A minibinder against an archaeal RelE/StbE toxin

We began with an 82-residue helical minibinder, lying with its first and third helices against a RelE/StbE replicon stabilization toxin from Archaea.

The target: MSYEIIVHSRAAKSIKELPKSHRAKLSEFLDTLKNNPVPFRKFDIKKLKGYQDRYRARFGDFRLTYQIDKKEKVILVLKLERRGRAYK

The starting design: QEILTSDEMFIEQFEENEKLLLEIGTPAAKKVQKEFKKLRKEYKAIEKEEDKNSKKAKKKKKKIRKSYRKYLRLFLEVLLSQ

In silico complex, binder last:
Amino acid sequence: MSYEIIVHSRAAKSIKELPKSHRAKLSEFLDTLKNNPVPFRKFDIKKLKGYQDRYRARFGDFRLTYQIDKKEKVILVLKLERRGRAYK
Amino acid sequence: QEILTSDEMFIEQFEENEKLLLEIGTPAAKKVQKEFKKLRKEYKAIEKEEDKNSKKAKKKKKKIRKSYRKYLRLFLEVLLSQ
């Protein structure tokens, strides 16, 4: 039984603003999470301290924070952040 | 723990998610927005009832949140495909 991905509205706003190439990479990652919620071997993922089952994945100049609810078989995408731009 | 606030968080997000879908404005986005609006109105109608905190009212709210969660899958697809 696979995980269902749901998205907090704050993360949804950030996803809407992503370039197409970044959205494609995010889509690939989220598809992977459905059957492998912490794919450490394929992606750069850290478990966040102070939370139960909350993780951060990095993709070059953006990162995604998500939380796993094993009981409901849900992955909640909490936040997507762009790293600082090289402008100044 | 109650770190994952799925049902309560969904309710707080109705209007924000509808706004994002209207900004996208594609036919698929409009379809999902209409479903979110319908569920939000049903939920608000229950909140206006005298017995809004009864066991029966809480069961109705849970069904609405479950339906909203199903449409969140379509919402994500709209976001990723634009």

The binder's first helix ran along the target helix bearing Ser9, Ala12 and Lys16. Its third helix crossed the target strand from Glu4 to Val7 and reached Leu26, Ser27 and Leu30. All structures here were computed, and the verdicts reflect predictions about the interface, with no affinity measured. Each mutant was built on the best design so far, which we'll call the template.

Mutant 1. With L76A and L80V, the model rated the design far less likely to bind. Binder Leu76 had nestled among the target's Ile5, Val7 and Leu30, whereas alanine only grazed the first two. Val80 still reached target Leu26 and Ser27. The probable cost was an underfilled hydrophobic patch, though the replacements weren't tested separately.

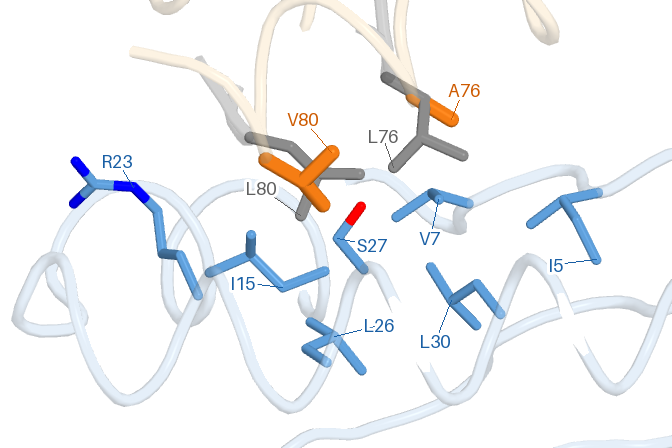
L76A and L80V near target Ile5, Val7, Leu26, Ser27 and Leu30, with old side chains gray, new ones orange and target residues blue. Dashes in these pictures mark polar contacts in a single prediction; only those that persist from model to model count as bonds in the text.

Mutant 2. R69Y and L79W also made binding far less likely, by the model. Binder Arg69 had rested on target Ile6 and formed a salt bridge with target Glu72, while binder Leu79 lay against target Ala12. The mutant couldn't be placed reliably, so crowding by the new rings was only a guess.

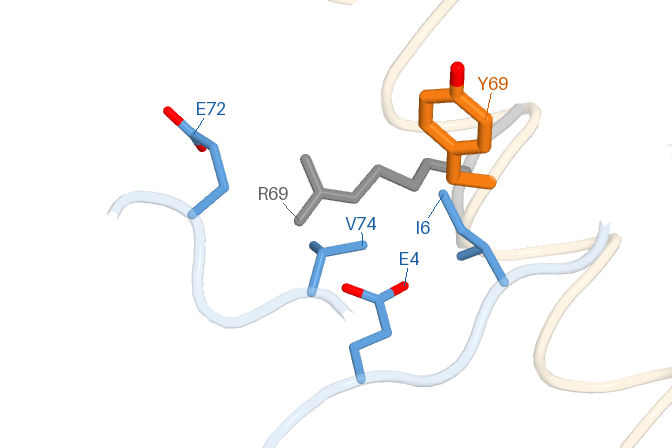
R69Y, overlaid on the template's pose, near target Glu4, Ile6, Glu72 and Val74.

Mutant 3. R73N with E77Q left the predicted chance of binding about the same. Binder Asn73 offered target Glu4 a hydrogen bond in place of arginine's salt bridge, and position 77 had no lasting contact either way. The positive charge at 73 seemed dispensable. We still had our original template.

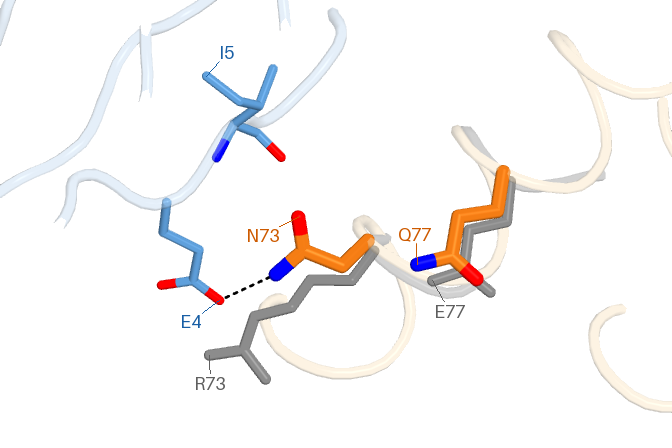
R73N and E77Q near target Glu4 and Ile5.

Mutant 4. The pair L20I and R69Y was less likely to bind, by the model. Binder Ile20 kept leucine's contacts with target Ala12 and Lys13 but missed Lys16. Binder Tyr69 stayed on target Ile6 without the salt bridge to Glu72. Either loss could have mattered. Since tyrosine found a pose here, it alone probably didn't explain mutant 2.

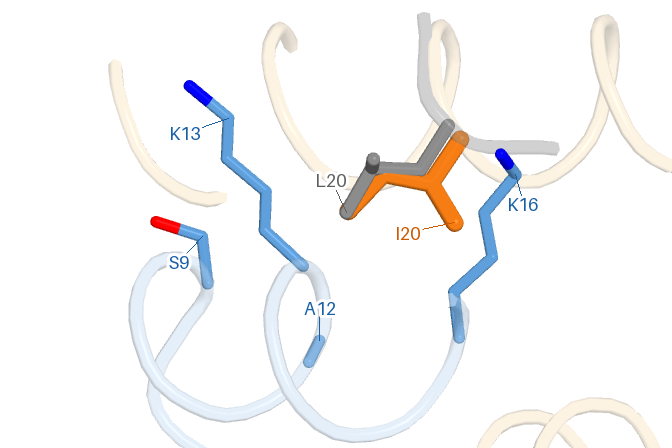
L20I near target Ser9, Ala12, Lys13 and Lys16.

Mutant 5. After E16S and L72F, the model judged binding about as likely as before. Binder position 16 only brushed target Ser9, with either side chain. Binder Phe72 extended leucine's contact from target Ile6 to Val7, and binder Leu79 picked up target Ile15. The extra hydrophobic contact brought no evident gain, and the template stood.

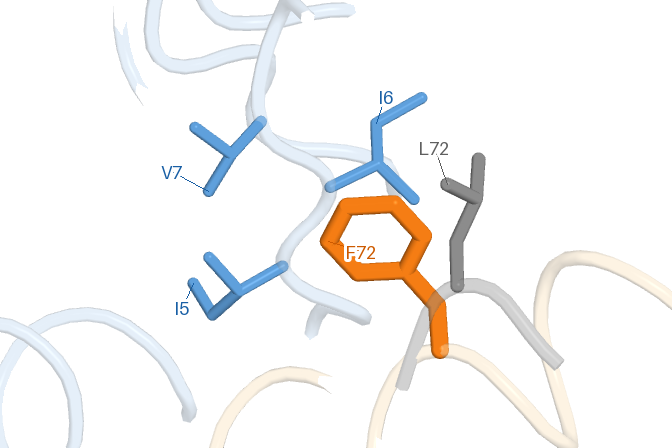
L72F near target Ile5, Ile6 and Val7.

Mutant 6. Q13H and L76Y gave a design that the model found far less likely to bind. Binder Gln13 had hydrogen-bonded to the backbone of target Ser9, and binder Leu76 had filled the patch at target Ile5, Val7 and Leu30. No trustworthy pose emerged. Tyrosine may have been too large and polar for that patch, although histidine could have shared the blame.

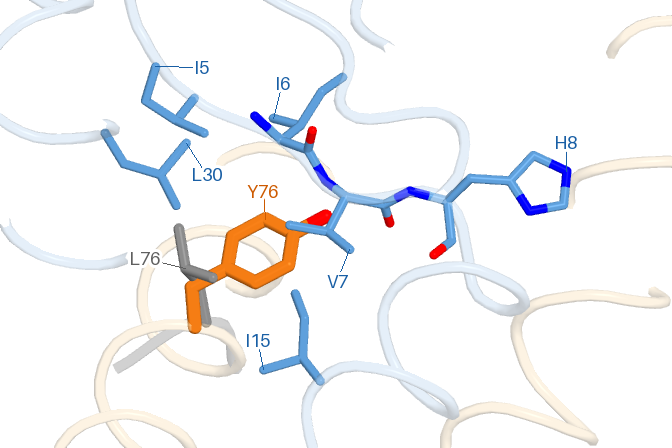
L76Y, overlaid on the template's pose, near target Ile5, Val7, Ile15 and Leu30.

Mutant 7. L72S and R73S made the design more likely to bind, by the model. Binder Ser72 still touched target Ile6, while Ser73 gave up the salt bridge to target Glu4. Elsewhere, binder Gln1 gained a hydrogen bond to target Arg54, Glu16 settled against target Ser9, and Arg69 reached target Val74. Perhaps smaller side chains let the helix seat better along the strand. Both serines went into the new template.

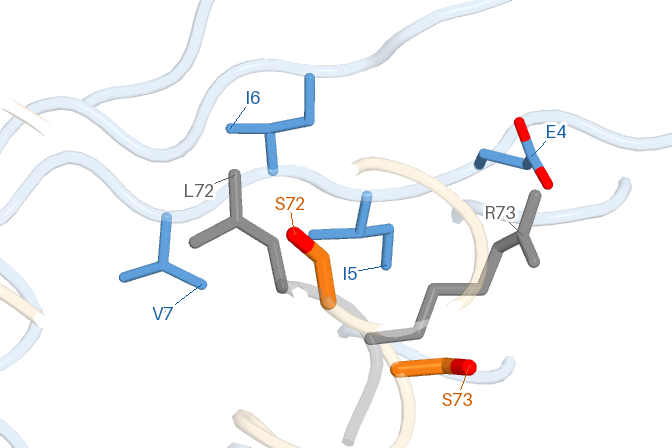
L72S and R73S near target Glu4, Ile5, Ile6 and Val7.

Mutant 8. Next came E23F and Y68Q, and binding became less likely in the model. Binder Phe23 could lean on target Lys16 but couldn't pair with its charge as glutamate had. Gln68 lost tyrosine's faint touch on target Ile6. Binder Leu76 also slipped off target Val7, and Gln1 off target Arg54. The missing salt bridge was one plausible cause.

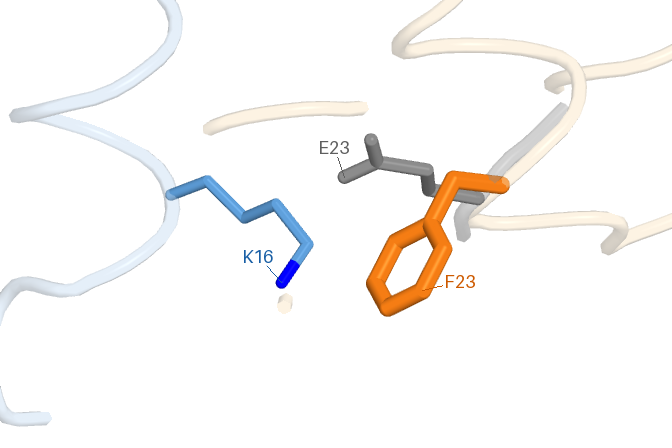
E23F near target Lys16.

Mutant 9. By the model, N17P with Y68F was less likely to bind. Binder Asn17 had sat against target Ser9, which proline hardly reached, while Phe68 skimmed target Ile6 just as tyrosine had. The bond from binder Gln1 to target Arg54 was lost too. Proline lacks a backbone amide hydrogen and may have disturbed the first helix.

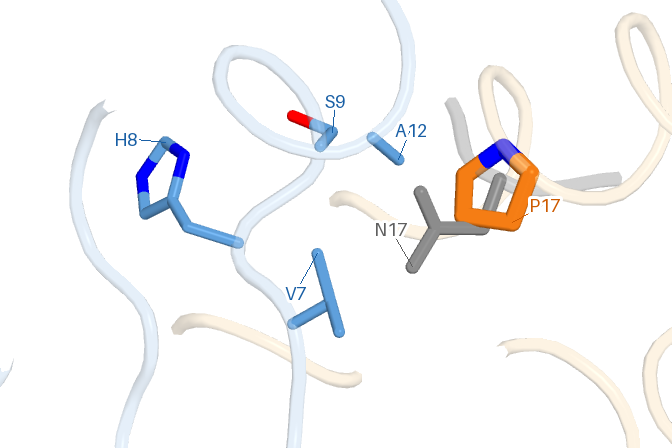
N17P near target Val7, His8, Ser9 and Ala12.

Mutant 10. L76P and L79Q left the design far less likely to bind, according to the model. These binder leucines had covered target Ile5, Val7 and Leu30, and Ala12 and Ile15, respectively. The mutant had no dependable pose. Presumably a helix-breaking residue and a polar amide were poor substitutes on so hydrophobic a surface.

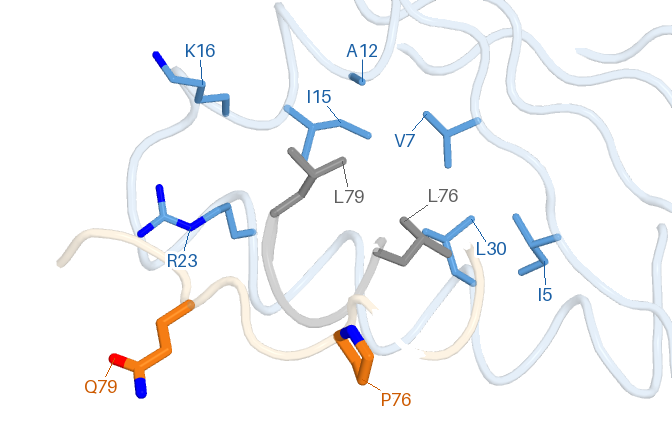
L76P and L79Q, overlaid on the template's pose, near target Ile5, Val7, Ala12, Ile15 and Leu30.

Mutant 11. For L20F and R69K, the model's verdict was less likely to bind. Binder Phe20 added target Ser9 to its contacts with Ala12 and Lys13. Binder Lys69 traded the salt bridge with target Glu72 for a hydrogen bond to that residue's backbone. Both new serines gained hydrogen bonds, while binder Gln1 lost target Arg54 and Asn17 lost target Ser9. These mixed changes pointed to no single cause.

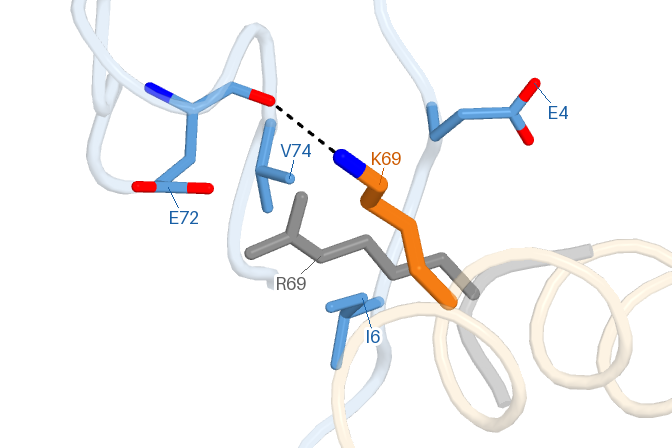
R69K near target Glu4, Ile6, Glu72 and Val74.

Mutant 12. Q13N together with R69T was more likely to bind, by the model. Binder Asn13 kept glutamine's contact with target His8 and its bond to the Ser9 backbone, and added hydrogen bonds to the Val7 backbone and Ser9 side chain. The shorter amide apparently suited this spot. Binder Thr69 stayed on target Glu4 and Ile6 but let go of Glu72 and Val74, and binder Ser73 bonded to Glu4. So the Glu72 salt bridge wasn't essential, nor was binder Gln1's bond to target Arg54, which also went. This became our template, with credit belonging to the pair.

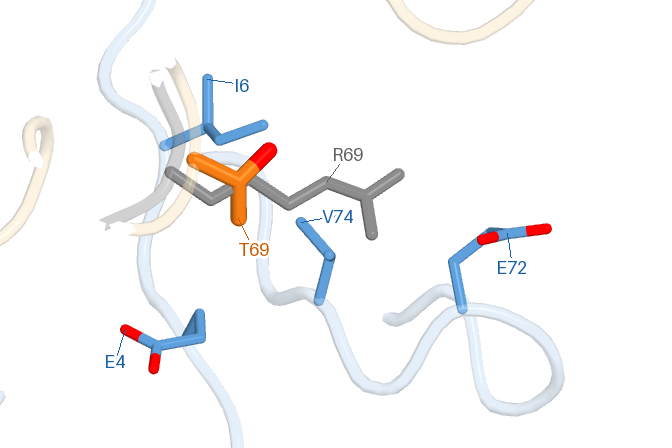
R69T near target Glu4, Ile6, Glu72 and Val74.

Mutant 13. K66R and F75L made binding less likely in the model. Binder position 66 stayed clear of the target, while Leu75 touched target Val7 instead of Ala12. Despite some new contacts, binder Asn17, Ser73 and Leu80 lost their hydrogen bonds to target Val7, Glu4 and Arg23, respectively. The phenylalanine ring may have helped hold that arrangement together.

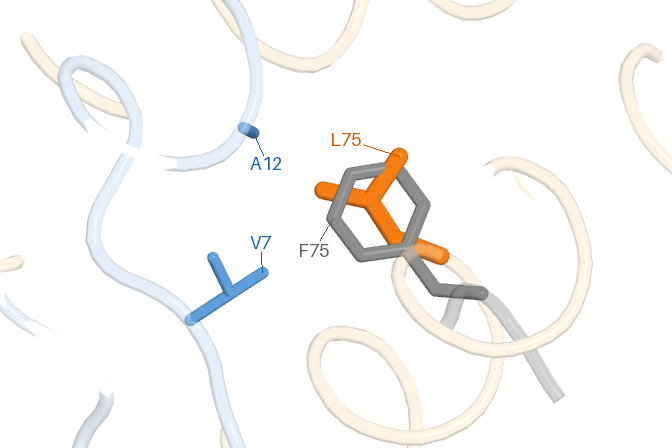
F75L near target Val7 and Ala12.

Mutant 14. With E16P and S72M, the design was less likely to bind, by the model. Binder Pro16 still met target Ser9, and Met72 reached target Val7 as well as Ile6, but the pose shifted. Binder Met9 came onto the target, while Ile3 left target His8 and Leu76, and Glu23 lost its salt bridge to target Lys16. Since phenylalanine had been tolerated at 72 earlier, proline in the helix was the likelier suspect.

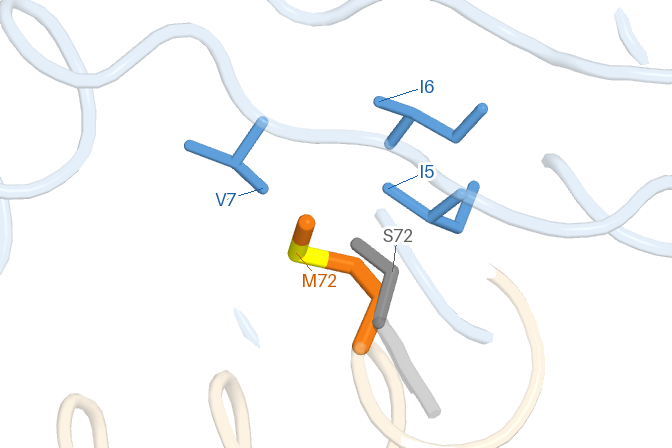
S72M near target Ile5, Ile6 and Val7.

Mutant 15. L4F plus I64V was about as likely to bind as the template, in the model's view. Binder Phe4 kept target Leu76 and gained His8, but neighboring Ile3 lost His8 while gaining target Leu78. Binder position 64 stayed off the interface. The loop seemed merely to exchange contacts, and the template was unchanged.

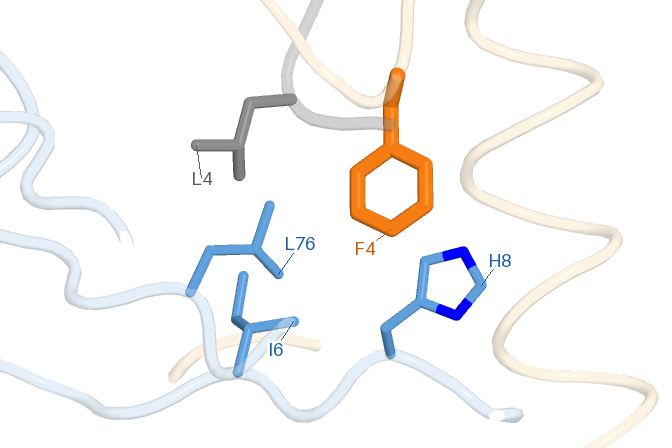
L4F, with the old binder overlaid on the new pose, near target Ile6, His8 and Leu76.

Mutant 16. N17R and T69D were, by the model, far less likely to bind as a pair. Binder Arg17 kept a hydrogen bond to the target Val7 backbone but left Ser9. Binder Asp69 held target Ile6 and lost Glu4, while binder Ile3 and Ile24 lost target His8 and Lys16, respectively. Aspartate may have been repelled by target Glu4 and Glu72, though arginine's bulk could also have hurt.

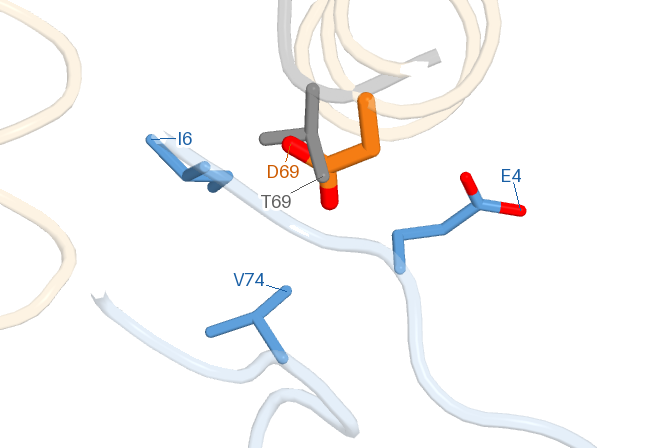
T69D near target Glu4, Ile6 and Val74.

Mutant 17. T69R with Q82Y came out less likely to bind in the model. Binder Arg69 recovered target Val74 and the Glu72 salt bridge. Tyr82 kept its backbone bond to target Arg23 and added contact with Lys16. However, binder Ile3 left target His8 and Leu76, and Ser73 lost its bond to target Glu4. Those losses may have outweighed the gains.

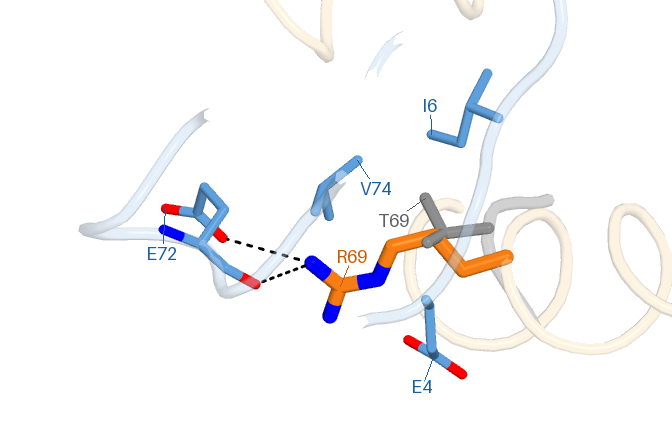
T69R near target Glu4, Ile6, Glu72 and Val74.

The best design overall was mutant 12, carrying Q13N, R69T, L72S and R73S. The model placed it confidently and rated it far more likely to bind than the starting design.

Its sequence: QEILTSDEMFIENFEENEKLLLEIGTPAAKKVQKEFKKLRKEYKAIEKEEDKNSKKAKKKKKKIRKSYTKYSSLFLEVLLSQ

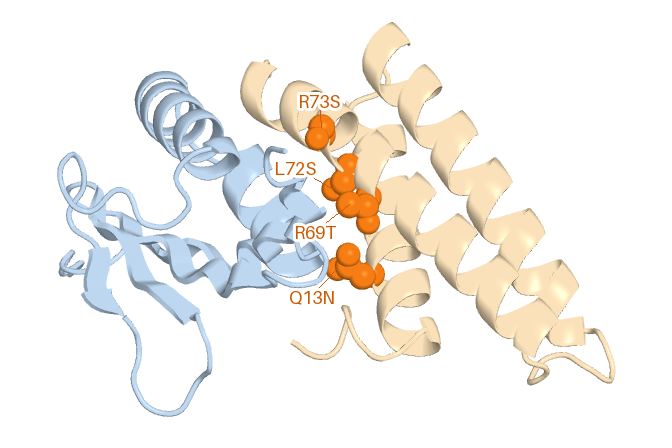
The final complex, with the target pale blue, the binder pale orange and side chains that differ from the start as orange spheres.

So what did this target want? Remembering that every replacement came with a partner, the predictions favored a hydrophobic center on the binder's third helix: Leu76 against target Ile5 and Leu30, Phe75 against Ala12, Leu79 against Ala12 and Ile15, and Leu80 against Arg23, Leu26 and Ser27. Beside the target's Glu4 and Ile6, they favored small, neutral, polar side chains, namely binder Thr69, Ser72 and Ser73.

On the first helix, they favored asparagines at 13 and 17 to bond with the target around Val7 and Ser9, Leu20 against target Ala12 and Lys13, and Glu23 to pair with target Lys16. They weighed against replacing the leucines at 76 and 79, putting proline in the first or third helix, and placing an acid at 69. An added contact or salt bridge, taken alone, was a poor guide to predicted binding.